# Shaping a minibinder against a Xanthobacter PH domain-containing protein

The starting design is a 94-residue minibinder that lays its third and fourth helices, and the loop between them, against a helical surface of a PH domain-containing protein from Xanthobacter. All structures and outcomes here are computed rather than measured, so every effect on binding is a prediction that no experiment has tested.

The target sequence, possibly one domain of the protein: MASDAELSEWLSSMIKALGTAQAHTMVQHFILRDIVIQLAGQQERPEAFVASMFERVSMLVDQCELAGKPEIEAEMRWYSESFFTTAGKAVGQP

The starting binder: MSEAEALVKALVKGLKEAKTDEEAVEVAEEFADKLKETAKNMDSREKLKFIAEILLHLLKSPPRIVIAFSDGSPDTAERILEILRDALQKVLNS

Leucines from both binder helices cover the target's L11, I15 and L18. Farther along, the binder's V66 and I67 meet the target's M26, H29, W78 and Y79, while salt bridges reach its D4, E75 and K89.

## The two helices and their connecting loop

What happens if aromatic rings enter helix 3 through L55→Y/V66→F? L55 rests on the target's I15, and V66 sits among its T25, M26 and H29.

The mutant ranks worse, so the starting design remains the parent, the best design so far and the one on which the next mutant is built. No reliable pose emerges. The rings may be too large for these sites, but either could be responsible.

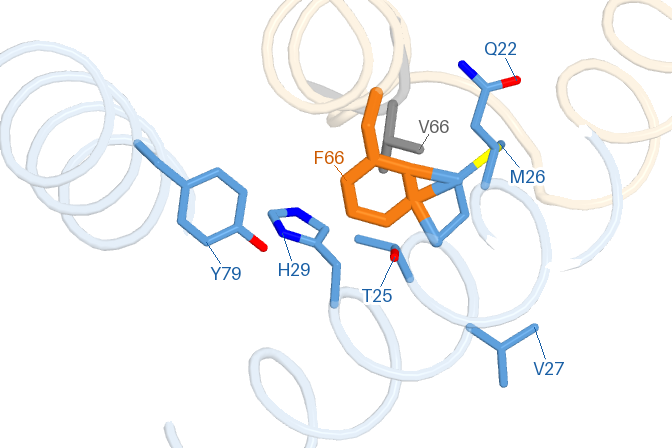
V66→F near the target's T25, M26 and H29, with the old side chain gray, the new one orange and target residues blue. The close-ups each come from a single predicted structure, whose polar contacts are dashed; only those that persist from model to model count as bonds in the text.

How does A52→I/L92→P fare? A52, in helix 3, only grazes the target's L11, whereas L92, near the end of helix 4, covers its S8, L11 and S12.

The calculation disfavors the pair and leaves the new contacts uncertain. Proline lacks the backbone NH that a helix uses for hydrogen bonding, so it may fray helix 4 as well as remove the leucine's packing.

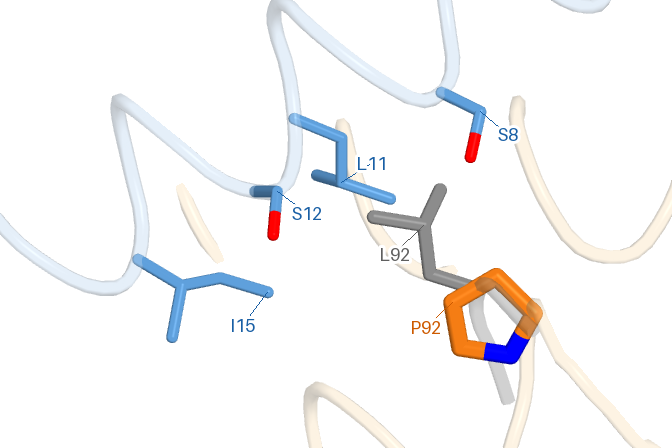
L92→P beside the target's S8, L11, S12 and I15.

What about S70→E/R85→M? In the loop, S70 touches the target's H29 and hydrogen-bonds to its T86. On helix 4, R85 scarcely reaches the target's I15.

Predicted affinity increases, and both replacements pass into the new parent. E70 forms a salt bridge with the target's K89, and M85 lies against its I15 and G19. A flexible, nonpolar methionine plausibly suits the space over a glycine, although the two contributions cannot be separated here.

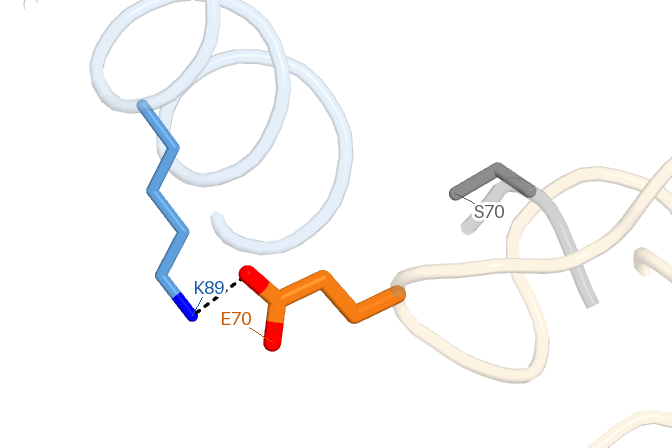
S70→E with the target's K89, the old binder overlaid on the new pose.

## Along the target's N-terminal stretch

What follows from R45→Y/Q89→E? R45, early in helix 3, pairs with the target's D4. Q89, on helix 4, touches the target's I15 and hydrogen-bonds to both the side chain and backbone of its S12.

The result is a predicted loss, with no dependable placement of the binder. Chemistry suggests two causes: tyrosine cannot keep the salt bridge, and glutamate cannot donate hydrogen bonds as glutamine does.

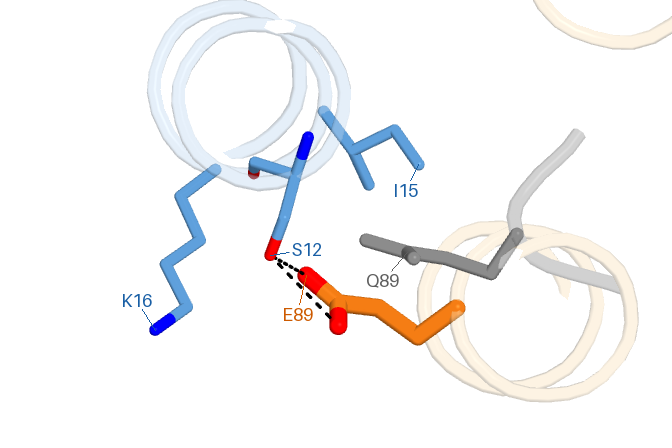
Q89→E next to the target's S12, I15 and K16.

And if helix 3 takes two glutamines, R45→Q/L59→Q? R45 has its salt bridge to the target's D4, while L59 only brushes the target's L18 in this parent.

This mutant ranks worse, and its geometry is too uncertain to read. Both mutants lacking R45 have lost ground, which hints that its charge matters, but each carries a second replacement.

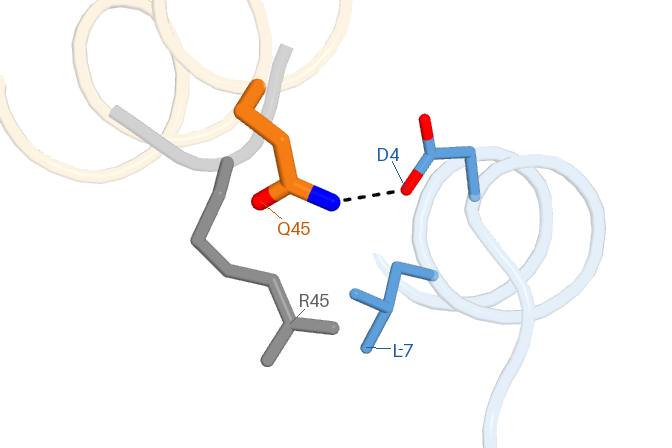
R45→Q near the target's D4 and L7.

What do two lysines do, in S44→K/P62→K? S44, at the start of helix 3, is barely in contact with the target's D4. P62, later in that helix, just reaches the target's Q22 and E75.

They bring a large predicted gain, and both are kept. K44 stays marginal, but K62 lies along the target's Q22, makes a backbone hydrogen bond with it and also bonds to the target's T25. Nearby, the binder's P63, V66 and F69 gain contacts with the target's W78, T25 and M26, respectively. Exchanging proline for a long polar residue probably lets this whole segment settle.

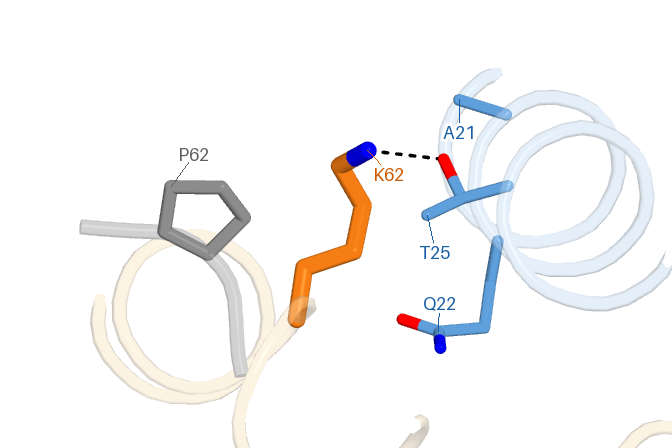
P62→K with the target's A21, Q22 and T25.

## Helix 3 across the middle of the site

How does the new parent respond to I51→L/L59→G? I51 lies at the fringe of the target's I15, and L59 now rests on its L18.

Predicted affinity decreases sharply, and the model settles on no trustworthy arrangement. Glycine is the likelier cause, since it removes a hydrophobic side chain and loosens a helix, though the change of shape at 51 may contribute.

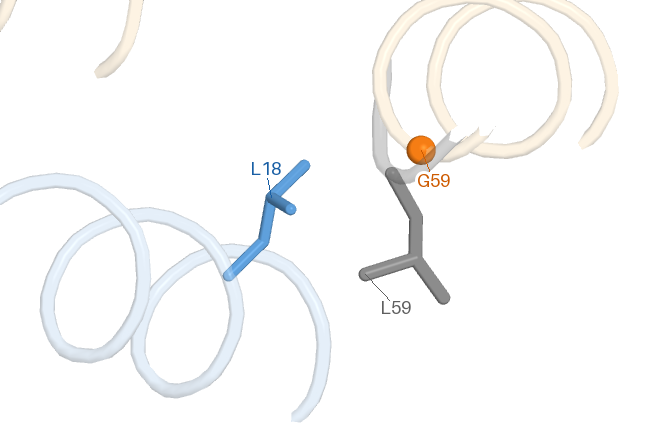
L59→G beside the target's L18.

What is the effect of R64→D/I65→V? R64 forms a salt bridge with the target's E75 and leans on its W78, while I65 touches its Q22.

The pair is predicted to destabilize the complex greatly. D64 still meets the tryptophan but puts a negative charge beside the target's E75, and the shorter V65 nearly loses the target's Q22. Turning attraction into repulsion probably explains much of the loss.

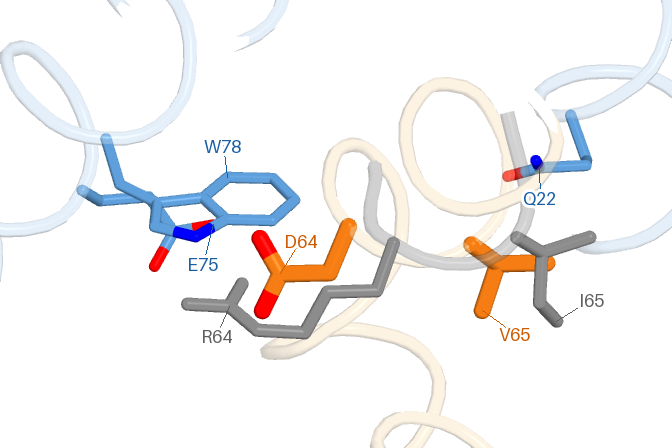
R64→D/I65→V with the target's Q22, E75 and W78.

Where does K44→S/I65→L land? K44 only skims the target's D4 and S8, and I65 sits against its Q22.

It ranks about level with the parent, which is retained. S44 hydrogen-bonds to the target's D4, and L65 preserves the contact that isoleucine made. The lysine at 44 thus looks dispensable, hinting that K62 matters more to the earlier gain, though neither is tested alone.

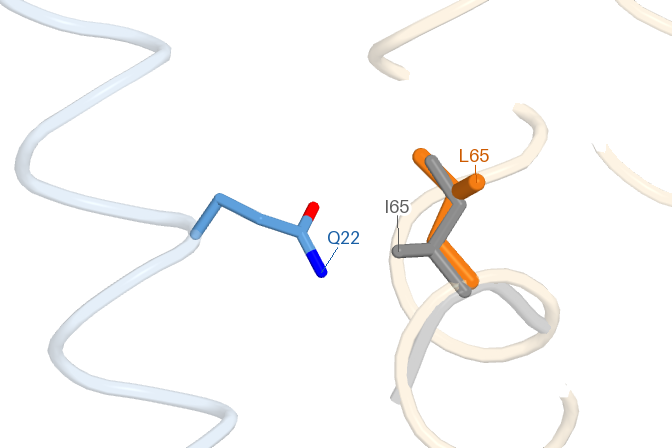
I65→L against the target's Q22.

What should we expect of A52→Q/K62→E? A52 hardly meets the target's L11, while K62 hydrogen-bonds with its Q22 and T25.

The calculation strongly disfavors this mutant. Q52 reaches the target's L11, placing a polar group by a nonpolar one. E62 still touches both partners, but the backbone bond to the target's Q22 disappears. That loss, the reversed charge or partial burial of the glutamine could each be costly.

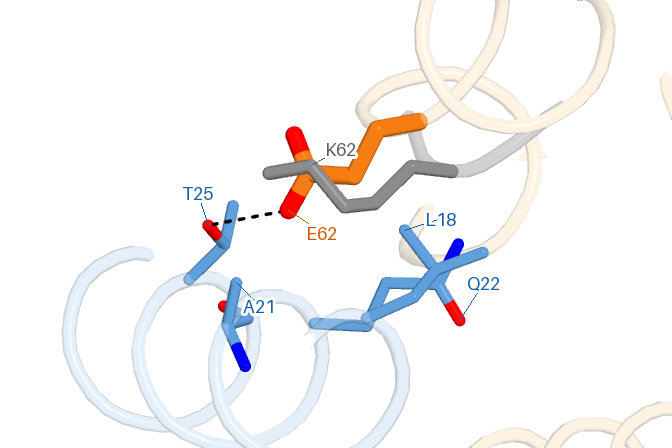
K62→E among the target's L18, A21, Q22 and T25.

## The loop, helix 4 and their neighbors

What comes of E70→P/L88→E? In this parent, E70 has left the target's K89 and hydrogen-bonds with its H29, T86 and, through the backbone, R33. L88, on helix 4, covers the target's I15.

The mutant ranks far worse. P70 makes only a backbone bond to the target's T86, and the binder's K62 loses its hydrogen bonds too. E88 still lies on the target's I15, where a charge is probably expensive to shield from water.

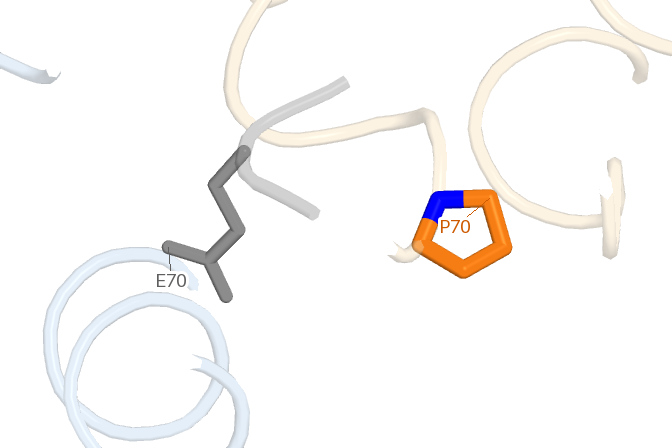
E70→P, with the old binder superimposed on the new pose.

Where does L55→I/P74→L rank? L55 contacts the target's I15, and P74, at the start of helix 4, now only grazes its F30.

It is predicted to stabilize the complex and becomes the parent. I55 spans the target's M14 and I15, L74 covers its V27 and F30, and the binder's M85 gains the target's L18. Wider hydrophobic coverage is the likely reason, from either replacement or both.

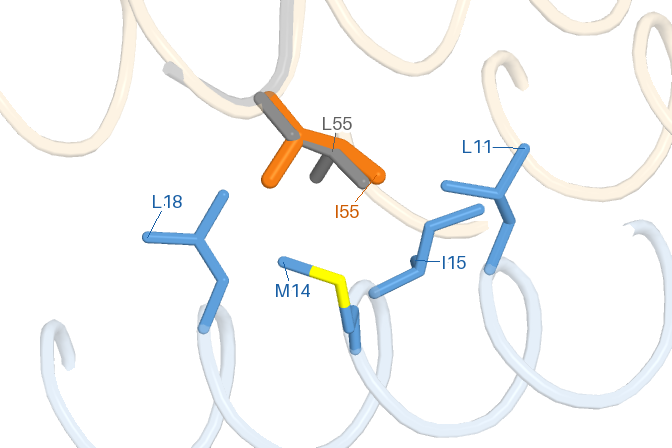
L55→I amid the target's L11, M14, I15 and L18.

How about K44→R/L81→Y? K44 now touches the target's D4, and L81, midway along helix 4, fits against its Q22, A23 and M26.

Predicted affinity decreases. R44 makes the same contact as the lysine, while Y81 gains a hydrogen bond to the target's Q22 and gives up its A23. The new bond may not repay the loss of leucine's fit.

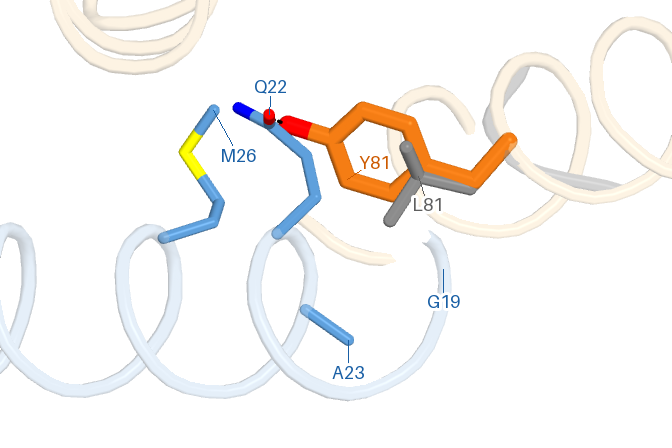
L81→Y by the target's G19, Q22, A23 and M26.

What happens with L58→S/V66→Q on helix 3? L58 lies on the target's L18, and V66 nestles among its T25, M26 and H29.

A large predicted loss follows. S58 scarcely reaches the leucine. Q66 adds hydrogen bonds to the target's Q22 and M26 backbone, yet the binder's K62 and I65 each lose an interaction with that same Q22. The glutamine may displace its neighbors while the serine uncovers a hydrophobic patch.

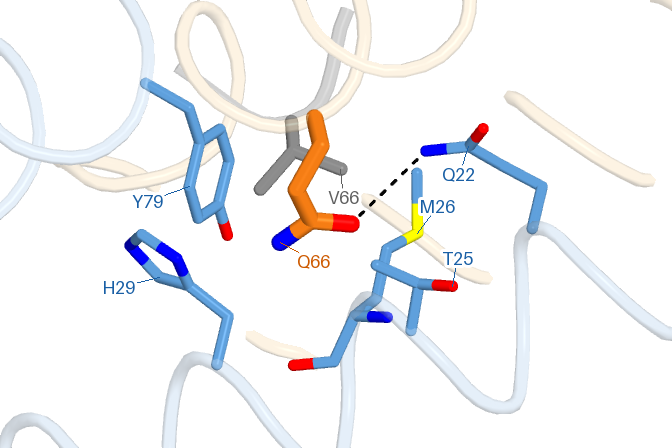
V66→Q among the target's Q22, T25, M26, H29 and Y79.

And I67→S/E70→A, where helix 3 meets the loop? I67 sits against the target's W78, Y79 and S82, and E70 bonds with its H29, R33 and T86.

This pair ranks far below the parent. S67 hydrogen-bonds to the target's S82 but leaves its Y79, and A70 keeps only the backbone bond. The smaller side chains probably leave the aromatic surface underfilled and polar partners unmet.

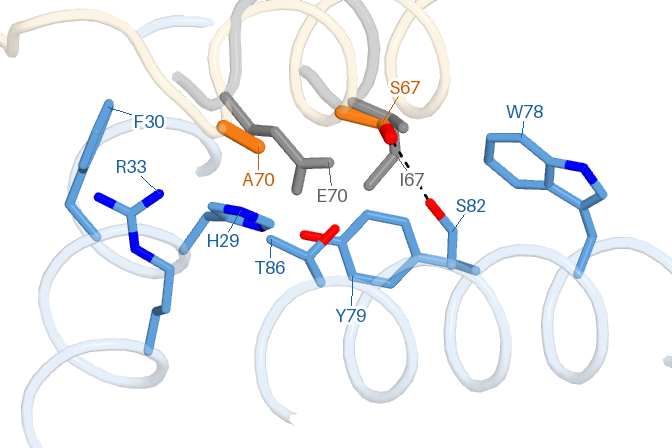
I67→S/E70→A with the target's H29, R33, W78, Y79, S82 and T86.

What if both ends of helix 4 change, through L74→V/L92→E? L74 covers the target's V27 and F30, and L92 its S8, L11 and S12.

The calculation disfavors the change. V74 no longer reaches the target's V27. E92 hydrogen-bonds to both serines but abandons the target's L11, and the binder's Q89 loses its bond to the backbone of the target's S12. Nonpolar reach seems worth more here than added polar bonds.

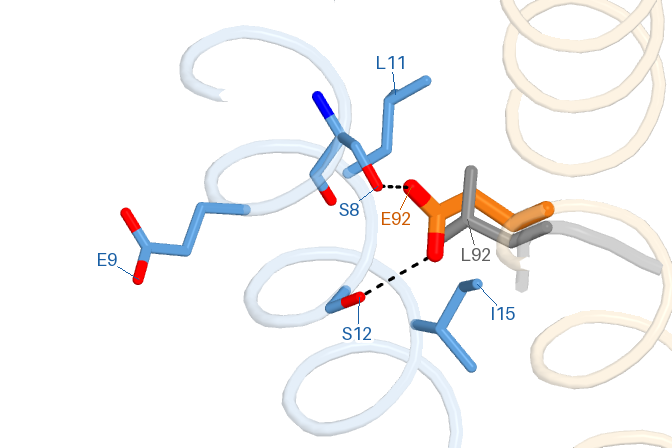
L92→E near the target's S8, L11 and S12.

## Around the target's R33 and W78

How does R64→Y/D71→W compare? R64 pairs with the target's E75 and touches its W78, while D71, in the loop, now pairs with its R33.

Predicted affinity falls steeply. Y64 only brushes the tryptophan, W71 finds no lasting partner, and the binder's K62 slips from the target's A21 and Q22. The rings apparently offer little in exchange for two salt bridges.

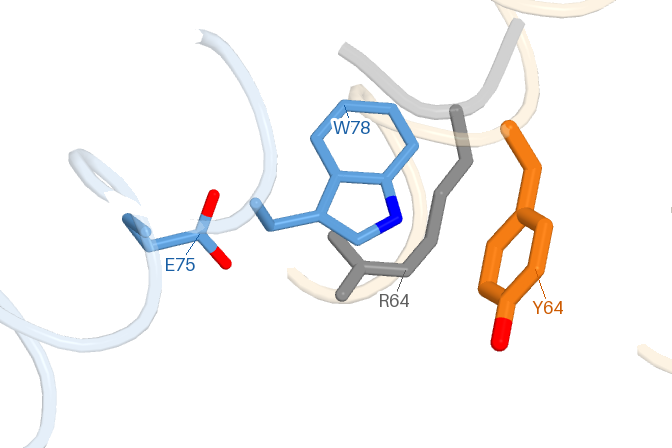
R64→Y beside the target's E75 and W78.

What does P63→G/E70→S do? P63, in helix 3, rests on the target's W78, and E70 holds its H29, R33 and T86.

The ranking is essentially unchanged, and the parent stays. G63 makes only faint contact, while S70 still bonds to the target's H29 and touches its T86. The binder's D71 loses its salt bridge, suggesting that this bridge is dispensable and that the previous loss had other causes.

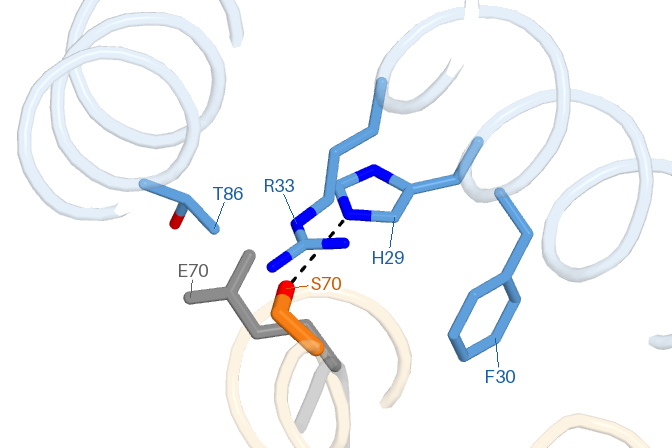
E70→S with the target's H29, F30, R33 and T86.

What results from E70→A/M85→P? E70 has those same polar partners, and M85 stretches over the target's I15, L18 and G19.

The mutant is predicted to destabilize the complex severely. A70 retains only its backbone bond, P85 is almost out of contact, and the binder's Q89 loosens from the target's S12. Proline probably distorts helix 4, though alanine's missing hydrogen bonds may also count.

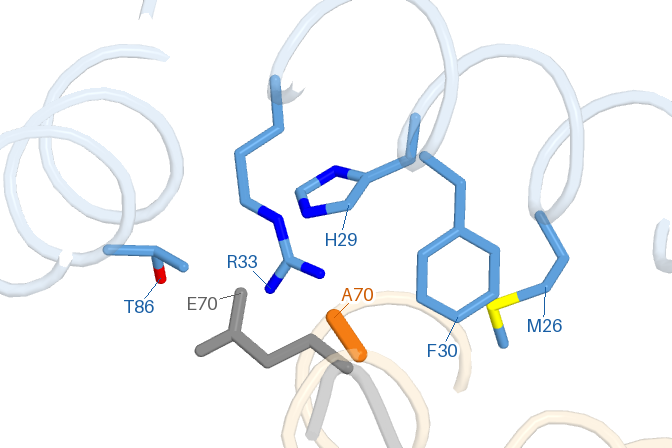
E70→A near the target's H29, R33 and T86.

## The whole interface

The best design carries S44→K/L55→I/P62→K/S70→E/P74→L/R85→M. It ranks far better than the start, and its interface is modeled with confidence.

Its sequence: MSEAEALVKALVKGLKEAKTDEEAVEVAEEFADKLKETAKNMDKREKLKFIAEIILHLLKSKPRIVIAFEDGSLDTAERILEILMDALQKVLNS

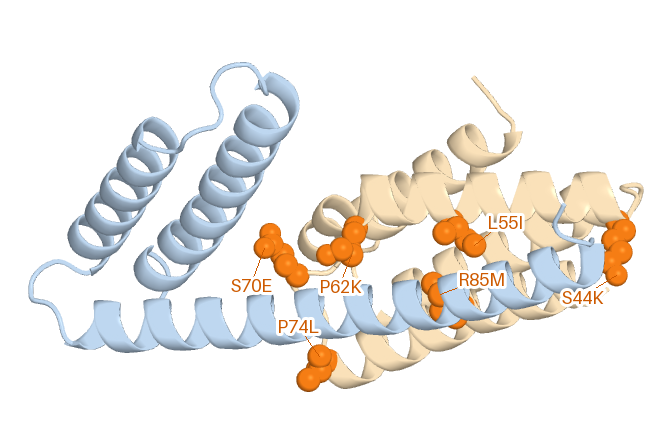
The final complex, with the target pale blue, the binder pale orange and side chains that differ from the start as orange spheres.

What, then, does this target want? Because replacements come in pairs, preferences at single positions are inferences. The predictions favor a continuous nonpolar face: binder L48, I55, L58, L59, M85, L88 and L92 along the target's L11 to L18, and binder V66, L74 and L81 around its M26, V27 and F30. The binder's I67 covers the target's W78 and Y79.

Around that face, they favor matched polar residues: lysine at 62 for the target's Q22 and T25, arginines at 45 and 64 for its D4 and E75, and glutamine at 89 for its S12. Binder position 70 appears to accept glutamate or serine, both able to hydrogen-bond to the target's H29, while 44 and 63 look tolerant.

The predictions disfavor mutants that put polar or charged groups on the nonpolar face, swap its aliphatic residues for aromatic rings, introduce proline into helix 4 or glycine at 59, or set an acid opposite the target's E75. An extra hydrogen bond seldom appears to compensate for lost packing.